Researcher: The target is a bacterial DUF6398 domain-containing protein, possibly just one domain of it, and the binder is a 79-residue minibinder.

Target sequence: MNEKEEKQERAEDISNLINEFCNRYLNDDLQGYAMKLLERLTRKRTYSITSGRIEIWASAIIWVIARLNFLFDSQNSNNISTDTICDFFDTKKSTVGNRATDIEKACKIRMGEEGLCNSEISDSLSFVQLPNGIVLTKRMAKEAGLL

Starting binder: SEEEEEELLRLLRKVAKKFEKSLDKAMKKAQEPEGSDDEQRRKFQREVKKADKKGVKELKQIIKEHPEAYEALKEEILQ

Co-folded model of the target and the binder:
Amino acid sequence: MNEKEEKQERAEDISNLINEFCNRYLNDDLQGYAMKLLERLTRKRTYSITSGRIEIWASAIIWVIARLNFLFDSQNSNNISTDTICDFFDTKKSTVGNRATDIEKACKIRMGEEGLCNSEISDSLSFVQLPNGIVLTKRMAKEAGLL
Amino acid sequence: SEEEEEELLRLLRKVAKKFEKSLDKAMKKAQEPEGSDDEQRRKFQREVKKADKKGVKELKQIIKEHPEAYEALKEEILQ
């Protein structure tokens, strides 16, 4: 079995774990963001998911998505805690938190990362410069019909 | 008219500057080394959302008050 095939089988195992968590605690949209992040990780050549516990990878991926979508905020309708994530997967918060930070660095993930959070978040944290030099958030430009 | 277009641009620039100041304030708070990282990110998002909502509301009102100038600007920007 070559490295590409090993990564794909590993990704399927991690995907199944993510799906189980999202079905219980989240929703289809958030599951989609988690799967997109897993896809990005599977394609990384310099950062591999082929080692370590799949539960740590699943926990860390969900942790990144929760952070990007502000699910740790008690005012969020999909509020969850880091305890909820780590208890579900039988993982340690320090280990998962560190892995989540490593994932963000490896994939160059920023707050408002397109494809990993809803468009309200990404549009409010993305800036565009219009031809006349005015800088607006992407959301402001769209609402004004200038984008 | 040209005067109306210049007034529209002035008002839009004022809205953009007000948002930029709000964002600068929120970013400075998020950069402080002693605060909780997750708490600072939550506060940052709330301040940006508030400023964004206010800016969109002001933009729409300005556009509503200057409809011909807005159409001229839109054509210039989107070409």
């Amino acid at each position: 079995m070559n490295e590409k095939e090993e990564k794909q089988e590993r990704a399927e195992d991690i995907s199944n774990l993510i799906n189980e968590f999202c079905n219980r605690y989240l929703n289809d949209d958030l599951q989609g963001y988690a799967m997109k992040l897993l896809e990005r990780l599977t394609r990384k050549r310099t950062y591999s998911i082929t080692s370590g516990r799949i539960e740590i990878w699943a926990s860390a991926i969900i942790w990144v998505i929760a952070r990007l979508n502000f699910l740790f905020d008690s005012q969020n309708s999909n509020n969850i805690s880091t305890d909820t994530i780590c208890d579900f997967f039988d993982t340690k918060k320090s280990t998962v938190g560190n892995r989540a930070t490593d994932i963000e660095k490896a994939c160059k993930i920023r707050m408002g990362e397109e494809g990993l959070c809803n468009s309200e978040i990404s549009d409010s944290l993305s800036f565009v410069q219009l031809p006349n030099g005015i800088v607006l958030t992407k959301r402001m430009a769209k609402e004004a019909g200038l984008l | 008219s040209e005067e109306e277009e210049e007034e529209l641009l002035r008002l839009l620039r004022k809205v953009a500057k007000k948002f930029e100041k709000s964002l600068d304030k929120a970013m400075k708070k998020a950069q402080e080394p002693e605060g909780s990282d997750d708490e600072q990110r939550r506060k940052f998002q709330r301040e940006v959302k508030k400023a964004d909502k206010k800016g969109v509301k002001e933009l729409k009102q300005i556009i509503k008050e200057h409809p011909e100038a807005y159409e001229a600007l839109k054509e210039e920007i989107l070409q």

What is the site like?

Modeller: It includes a target loop with Phe70, Phe72 and Asp73, strands carrying Phe127 and Ile134, and a helix with Arg139, Met140, Glu143 and Ala144 leading into the tail at Leu146. The binder meets it with three helices. All structures and outcomes here are model predictions, and real binding may differ.

Researcher: Each variant is compared with the parent, the best design so far. What does R41I/I77S do?

Modeller: It is predicted to be tolerated, and the starting design remains the parent. In binder helix 2, Arg41 lies against the target's Arg67, positive beside positive, whereas isoleucine rests on Phe72. In helix 3, Ile77 touches target Leu130, Pro131, Asn132 and Leu146, and the small serine keeps only Leu146. Relief of repulsion may offset lost packing, or neither may matter much.

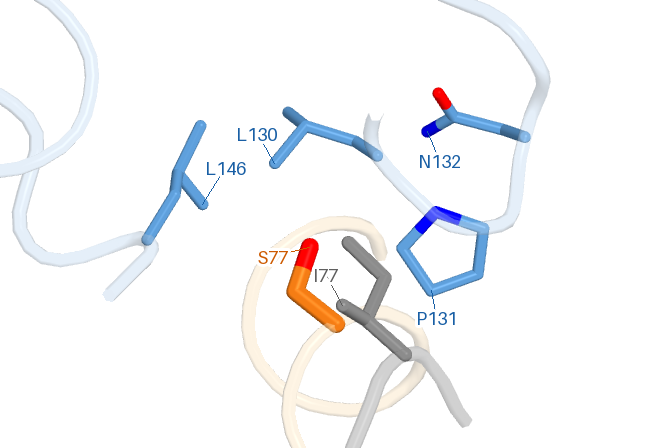
I77S beside target Leu130, Pro131, Asn132 and Leu146, with the old side chain gray, the new one orange and target residues blue. Only one of the repeated predictions is pictured each time, with dashes for its possible hydrogen bonds; some don't hold up in repeat predictions, and the text doesn't count them.

Researcher: What about F44M/K60R?

Modeller: Predicted binding is weaker, so both are dropped. In the parent's helix 2, Phe44 packs against target Leu125 and Lys60 forms a salt bridge with Glu143. Methionine gives up a rigid ring and arginine reshapes the charged tip, but the variant cannot be placed reliably, so its contacts don't reveal the cause.

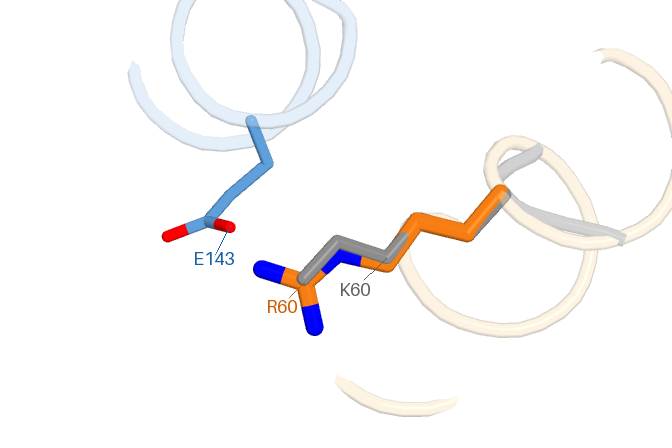
K60R near target Glu143, with the variant laid onto the parent's pose.

Researcher: And I77V alone?

Modeller: It is predicted to be harmless, with no gain to carry forward. The shorter valine retains target Pro131 and Leu146 but loses Leu130 and Asn132, while binder Leu73 and Leu78 pick up the target's tail. The exact reach of this side chain seems to matter little.

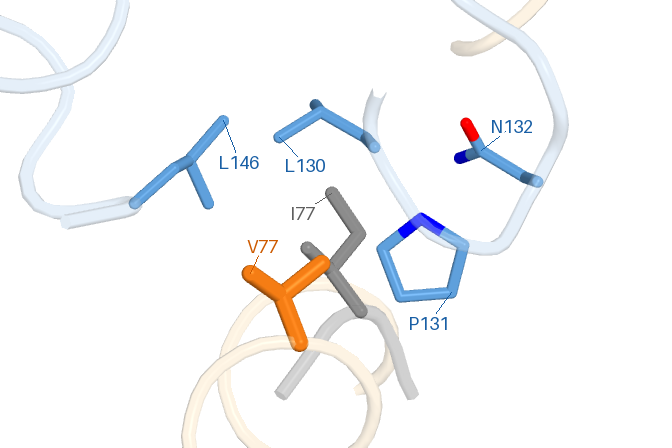
I77V with target Leu130, Pro131, Asn132 and Leu146.

Researcher: How does A51Q/Y70W fare?

Modeller: Predicted binding is about the same, and the parent stays. Position 51 in helix 2 has no lasting target contact either way. In helix 3, Tyr70 packs on target Ala144 and hydrogen-bonds to its backbone. Tryptophan loses that bond but spreads onto Leu146, apparently an even trade.

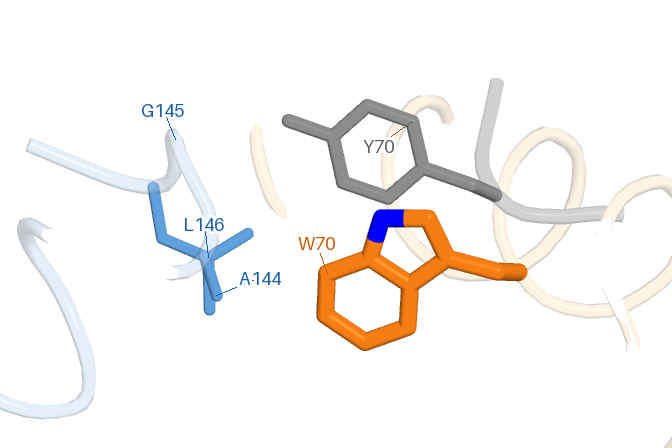
Y70W next to target Ala144, Gly145 and Leu146.

Researcher: What happens with A51S/V56M?

Modeller: The pair is predicted to be tolerated, without displacing the parent. Ser51 also stays clear of the target. Val56, in helix 2, touches target Glu143, and the longer methionine reaches Arg139 and Met140 too, though the wider coverage brings no evident benefit.

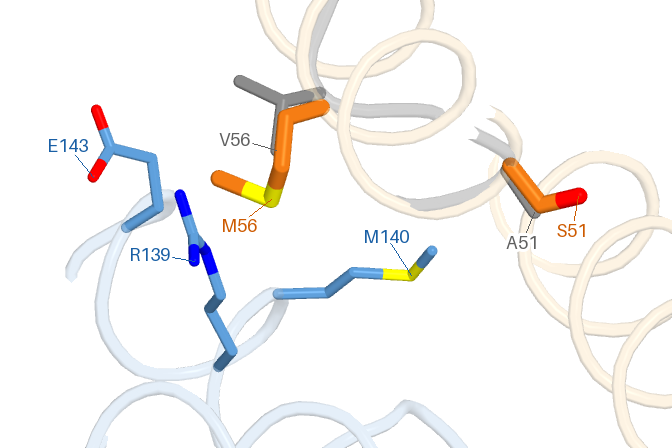
A51S/V56M with target Arg139, Met140 and Glu143, the old binder laid onto the new pose.

Researcher: What does R42G do?

Modeller: It is predicted to be highly advantageous, and this variant becomes the parent. Arg42 in helix 2 lies against target Asp73, without a salt bridge, and glycine only grazes Phe70 and Asp73. Its neighbors engage more: binder Arg41 reaches Phe70 and Arg46 reaches Gln75, while Arg13 in helix 1 meets Ile134. I infer that the long arginine keeps the helix from settling against this loop.

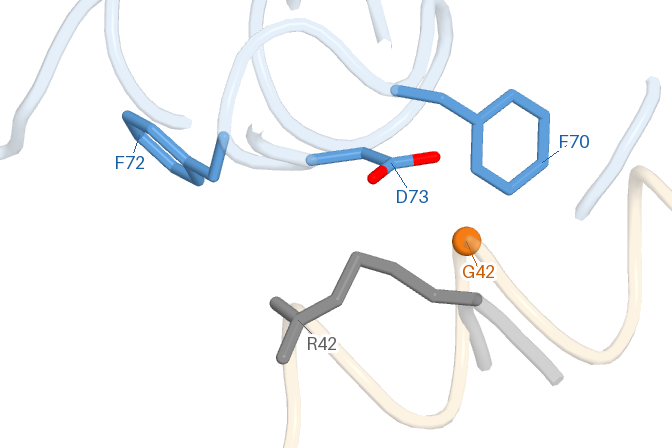
R42G beside target Phe70, Phe72 and Asp73.

Researcher: What about R41Y/Y70H?

Modeller: Predicted binding is stronger, and both substitutions pass into the parent. Tyr41 replaces the like-charge encounter with a hydrogen bond to target Arg67, and packs on Arg67 and Phe72. His70 keeps the bond to the Ala144 backbone but leaves Leu146. The binder also shifts, bringing helix 1 residues Val15, Ala16 and Glu20 onto target Met140, Leu136 and Phe127. A neutral ring plausibly suits Arg67 better, but neither substitution can claim the gain alone.

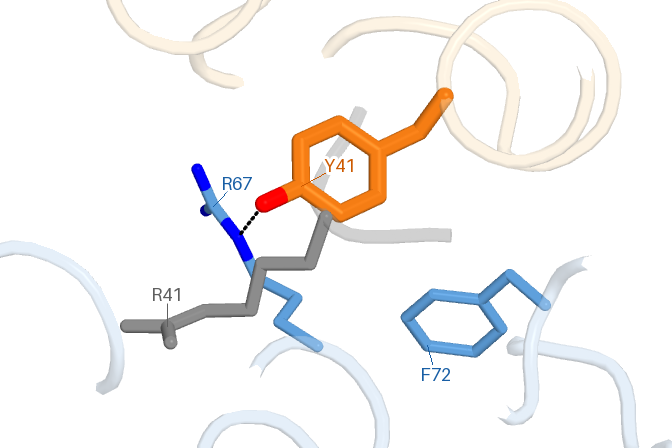
R41Y with target Arg67 and Phe72, the old binder laid onto the new pose.

Researcher: And Q45I/V56R?

Modeller: That is predicted to be severely damaging, so the parent is unchanged. Gln45 in helix 2 hydrogen-bonds to the backbone of target Arg67, Phe72 and Asp73, and packs on Phe70 and Phe72. Isoleucine cannot make such bonds and retains only Phe70. Arg56 gains a salt bridge to Glu143 but puts positive charge beside Arg139. The lost bonds and the repulsion could both contribute.

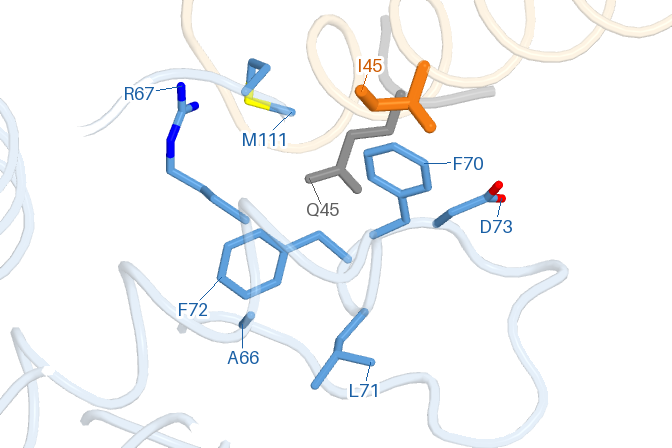
Q45I among target Ala66, Arg67, Phe70, Leu71, Phe72, Asp73 and Met111.

Researcher: How does L59P fare?

Modeller: Predicted binding is far weaker, and it is discarded. Leu59 in helix 2 rests on target Met140, Glu143 and Ala144, whereas the proline variant has no dependable placement. Proline lacks both leucine's reach and the backbone NH that a helix needs, so it probably disturbs the helix as well as the packing.

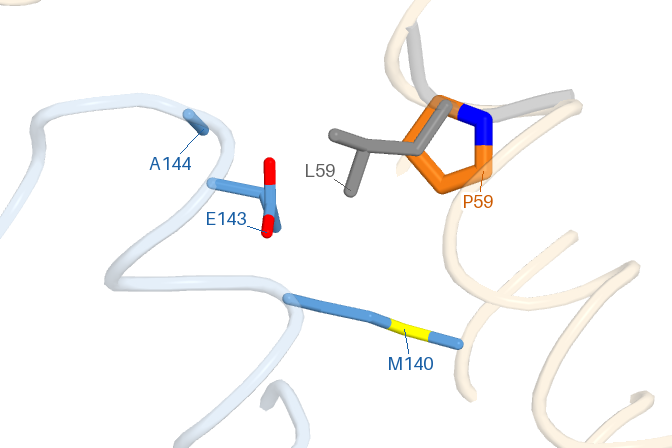
L59P near target Met140, Glu143 and Ala144, with the variant laid onto the parent's pose.

Researcher: What happens with L12F?

Modeller: It is predicted to be harmless but no advance, so leucine stays. Both side chains reach from helix 1 to target Ile134, and the ring adds Ala144. Meanwhile binder Leu59 loses Ala144 and Glu143, and Ala16 loses Leu136, so the extra bulk seems merely to redistribute packing.

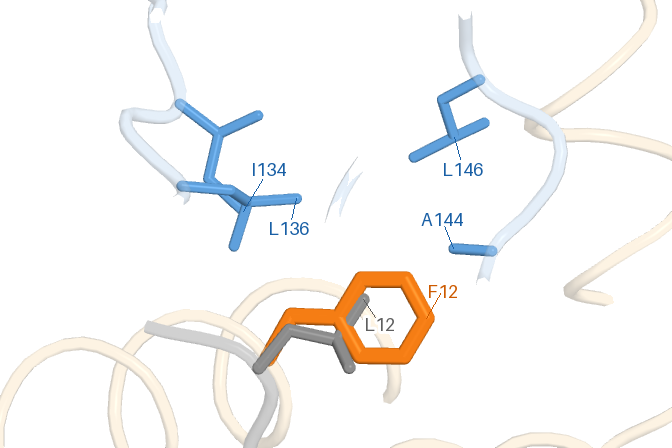
L12F with target Ile134, Leu136, Ala144 and Leu146.

Researcher: What does V56I/E75T do?

Modeller: This is predicted to be helpful and gives a new parent. Ile56 keeps valine's contacts with target Arg139 and Glu143 and adds Met140, while position 75 in helix 3 has no persistent contact before or after. Binder Leu23 gains Phe127, and Tyr41 loses its bond to Arg67. Better hydrophobic filling may help, but methionine reached the same residues without a gain, so isoleucine's shape or Thr75 may matter.

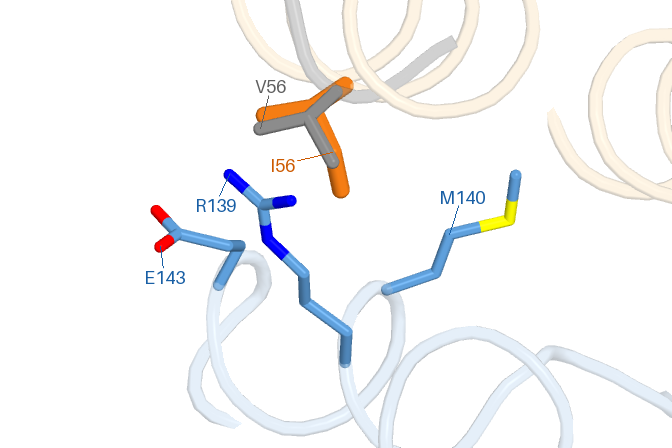
V56I against target Arg139, Met140 and Glu143.

Researcher: And G42I/D52N?

Modeller: Predicted binding hardly moves, and neither is kept. Ile42 packs on target Phe72, which suggests that the earlier gain came from removing arginine rather than from needing glycine. In helix 2, Asn52 preserves aspartate's hydrogen bond to target Ser124 but loses the salt bridge to Arg139, so that bridge looks dispensable in this pairing.

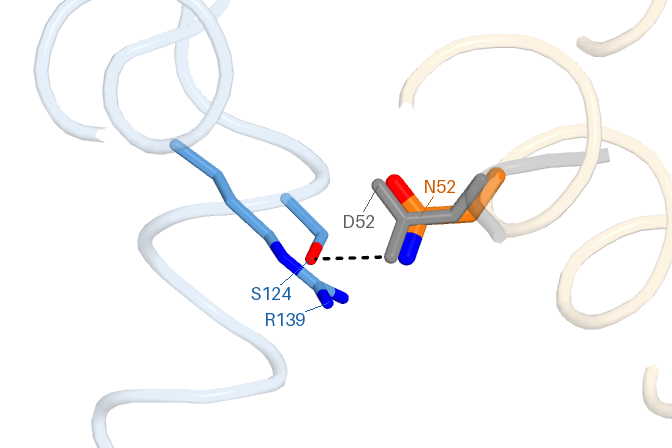
D52N beside target Ser124 and Arg139.

Researcher: What about M27K/D52V?

Modeller: The pair is predicted to be advantageous, and the parent takes on both. Met27 in helix 1 packs on target Met111, which lysine only brushes. Val52 gives up the hydrogen bond and the salt bridge and simply rests against Ser124. These contacts don't explain the gain. Perhaps valine avoids the cost of stripping water from a polar group, though Lys27 could be responsible instead.

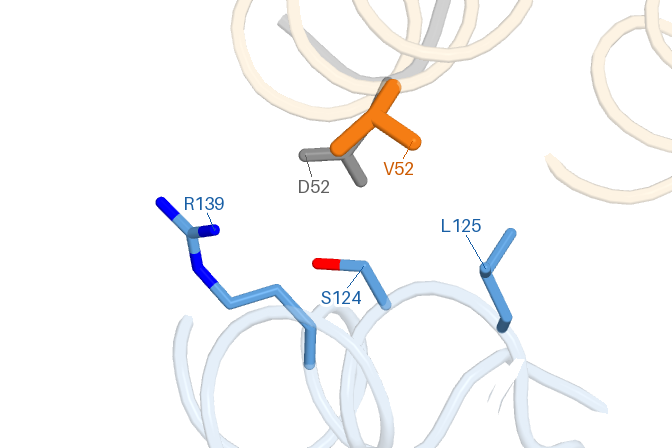
D52V with target Ser124, Leu125 and Arg139.

Researcher: How does E20Q/K74M fare?

Modeller: Predicted binding is essentially unchanged, as is the parent. Position 20 in helix 1 still lies on target Phe127, and position 74 in helix 3 on Gly145 and Leu146. Both lose a charge, so these contacts probably rely on the carbon portions of the side chains.

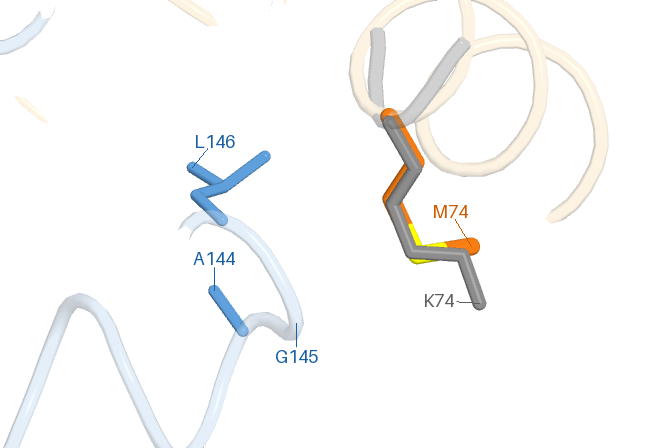
K74M next to target Ala144, Gly145 and Leu146.

Researcher: What happens with Y41I/L73V?

Modeller: It is predicted to be tolerated, and is not adopted. Ile41 holds on to target Phe72 but leaves Arg67. In helix 3, shortening Leu73 to valine reduces its packing on Leu146 to a light touch. An aromatic ring at 41 therefore seems optional.

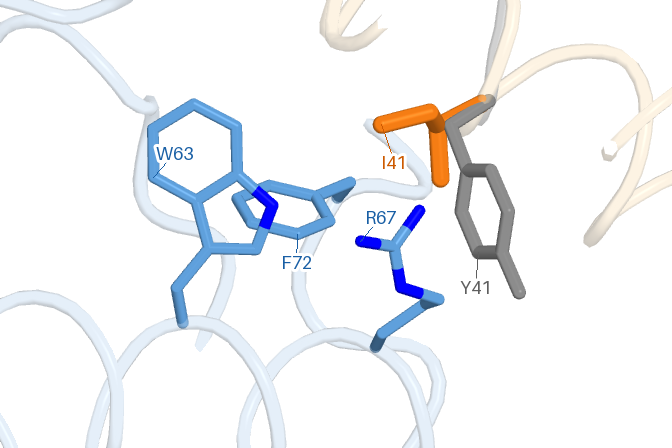
Y41I with target Trp63, Arg67 and Phe72.

Researcher: And K49N/G55A?

Modeller: These helix 2 substitutions are predicted to be harmless, leaving the parent in place. Asn49 packs on target Phe70 as lysine does, and swaps the salt bridge with Asp73 for a hydrogen bond. Alanine at 55, like glycine, only skims Met140.

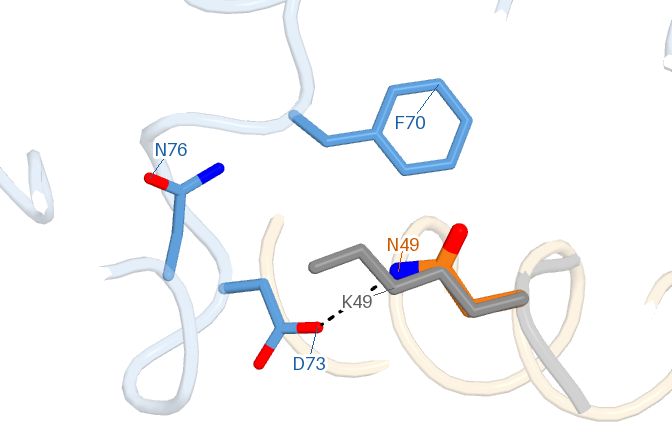
K49N beside target Phe70, Asp73 and Asn76.

Researcher: What does L9F/Q45L do?

Modeller: It is predicted to be very harmful, and both are rejected. Leu9 in helix 1 just grazes target Asn132 and Ile134, while phenylalanine packs on Asn132. Leu45 touches Phe70 and Ile121 but loses glutamine's bonds to the loop backbone. The binder shifts, and Ala16, Glu20 and Leu23 lose Leu136, Phe127 and Leu125. Both hydrophobic replacements of Gln45 accompany large predicted losses, which points to those bonds, although neither comes alone.

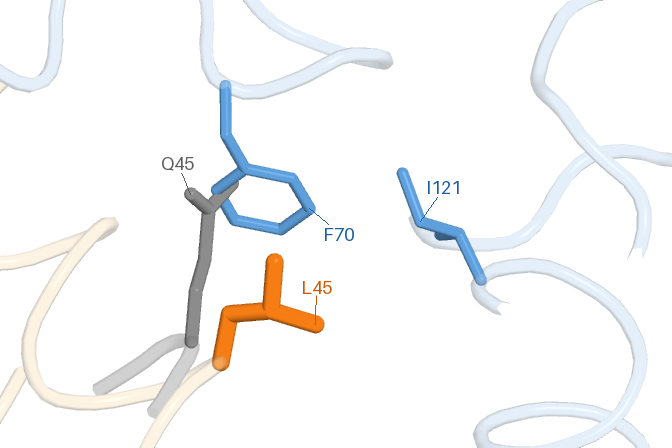
Q45L with target Phe70 and Ile121, the old binder laid onto the new pose.

Researcher: What about K49N/E76Q?

Modeller: Predicted binding is similar, so the parent stands. Asn49 keeps target Phe70, this time with no bond to Asp73 at all. In helix 3, Glu76 has no regular contact and glutamine only brushes Asn132. The charge pair at 49 appears inessential.

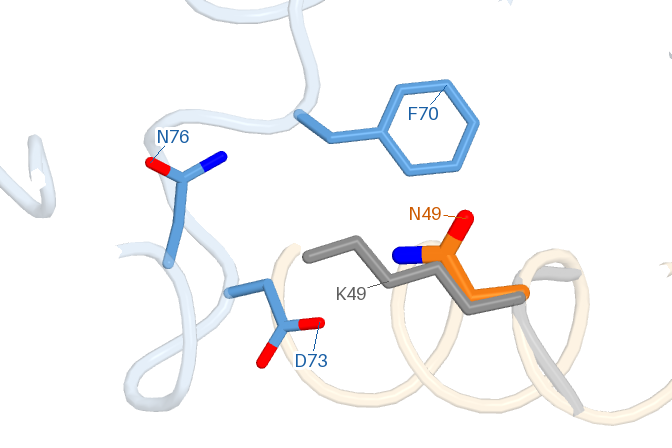
K49N near target Phe70, Asp73 and Asn76.

Researcher: Which design is best overall?

Modeller: The parent carrying M27K/R41Y/R42G/D52V/V56I/Y70H/E75T. Its predicted binding is far stronger than the starting design's, and its interface is modelled with confidence.

Final binder: SEEEEEELLRLLRKVAKKFEKSLDKAKKKAQEPEGSDDEQYGKFQREVKKAVKKGIKELKQIIKEHPEAHEALKTEILQ

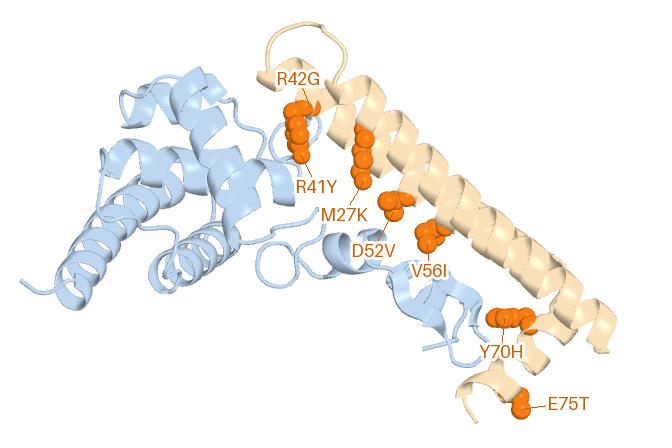
The final complex, with the target pale blue, the binder pale orange and side chains that differ from the start as orange spheres.

Researcher: So what does this target want from a binder?

Modeller: The predictions favor an intact helix 2 spanning the site. At one end, binder Gln45 supplies hydrogen bonds to the backbone of the target's Phe72 loop, with uncharged neighbors: tyrosine or isoleucine at 41, glycine or isoleucine at 42. Further along, they favor compact hydrophobic side chains, with Val52 on target Ser124 and Ile56 and Leu59 on Met140, though the evidence for 52 and 56 comes from paired substitutions. Phe44 and Lys60 are worth keeping, since changing them together weakens predicted binding.

Helix 1 adds hydrophobic cover, notably Leu12 on target Ile134 and Phe19 on Phe127 and Met140. Helix 3 meets the tail and accepts more variety. The salt bridges from binder positions 49 and 52 appear expendable. The predictions argue against arginine at 42 and proline at 59 and, less directly, against a hydrophobic residue at 45 or positive charge facing target Arg67 or Arg139.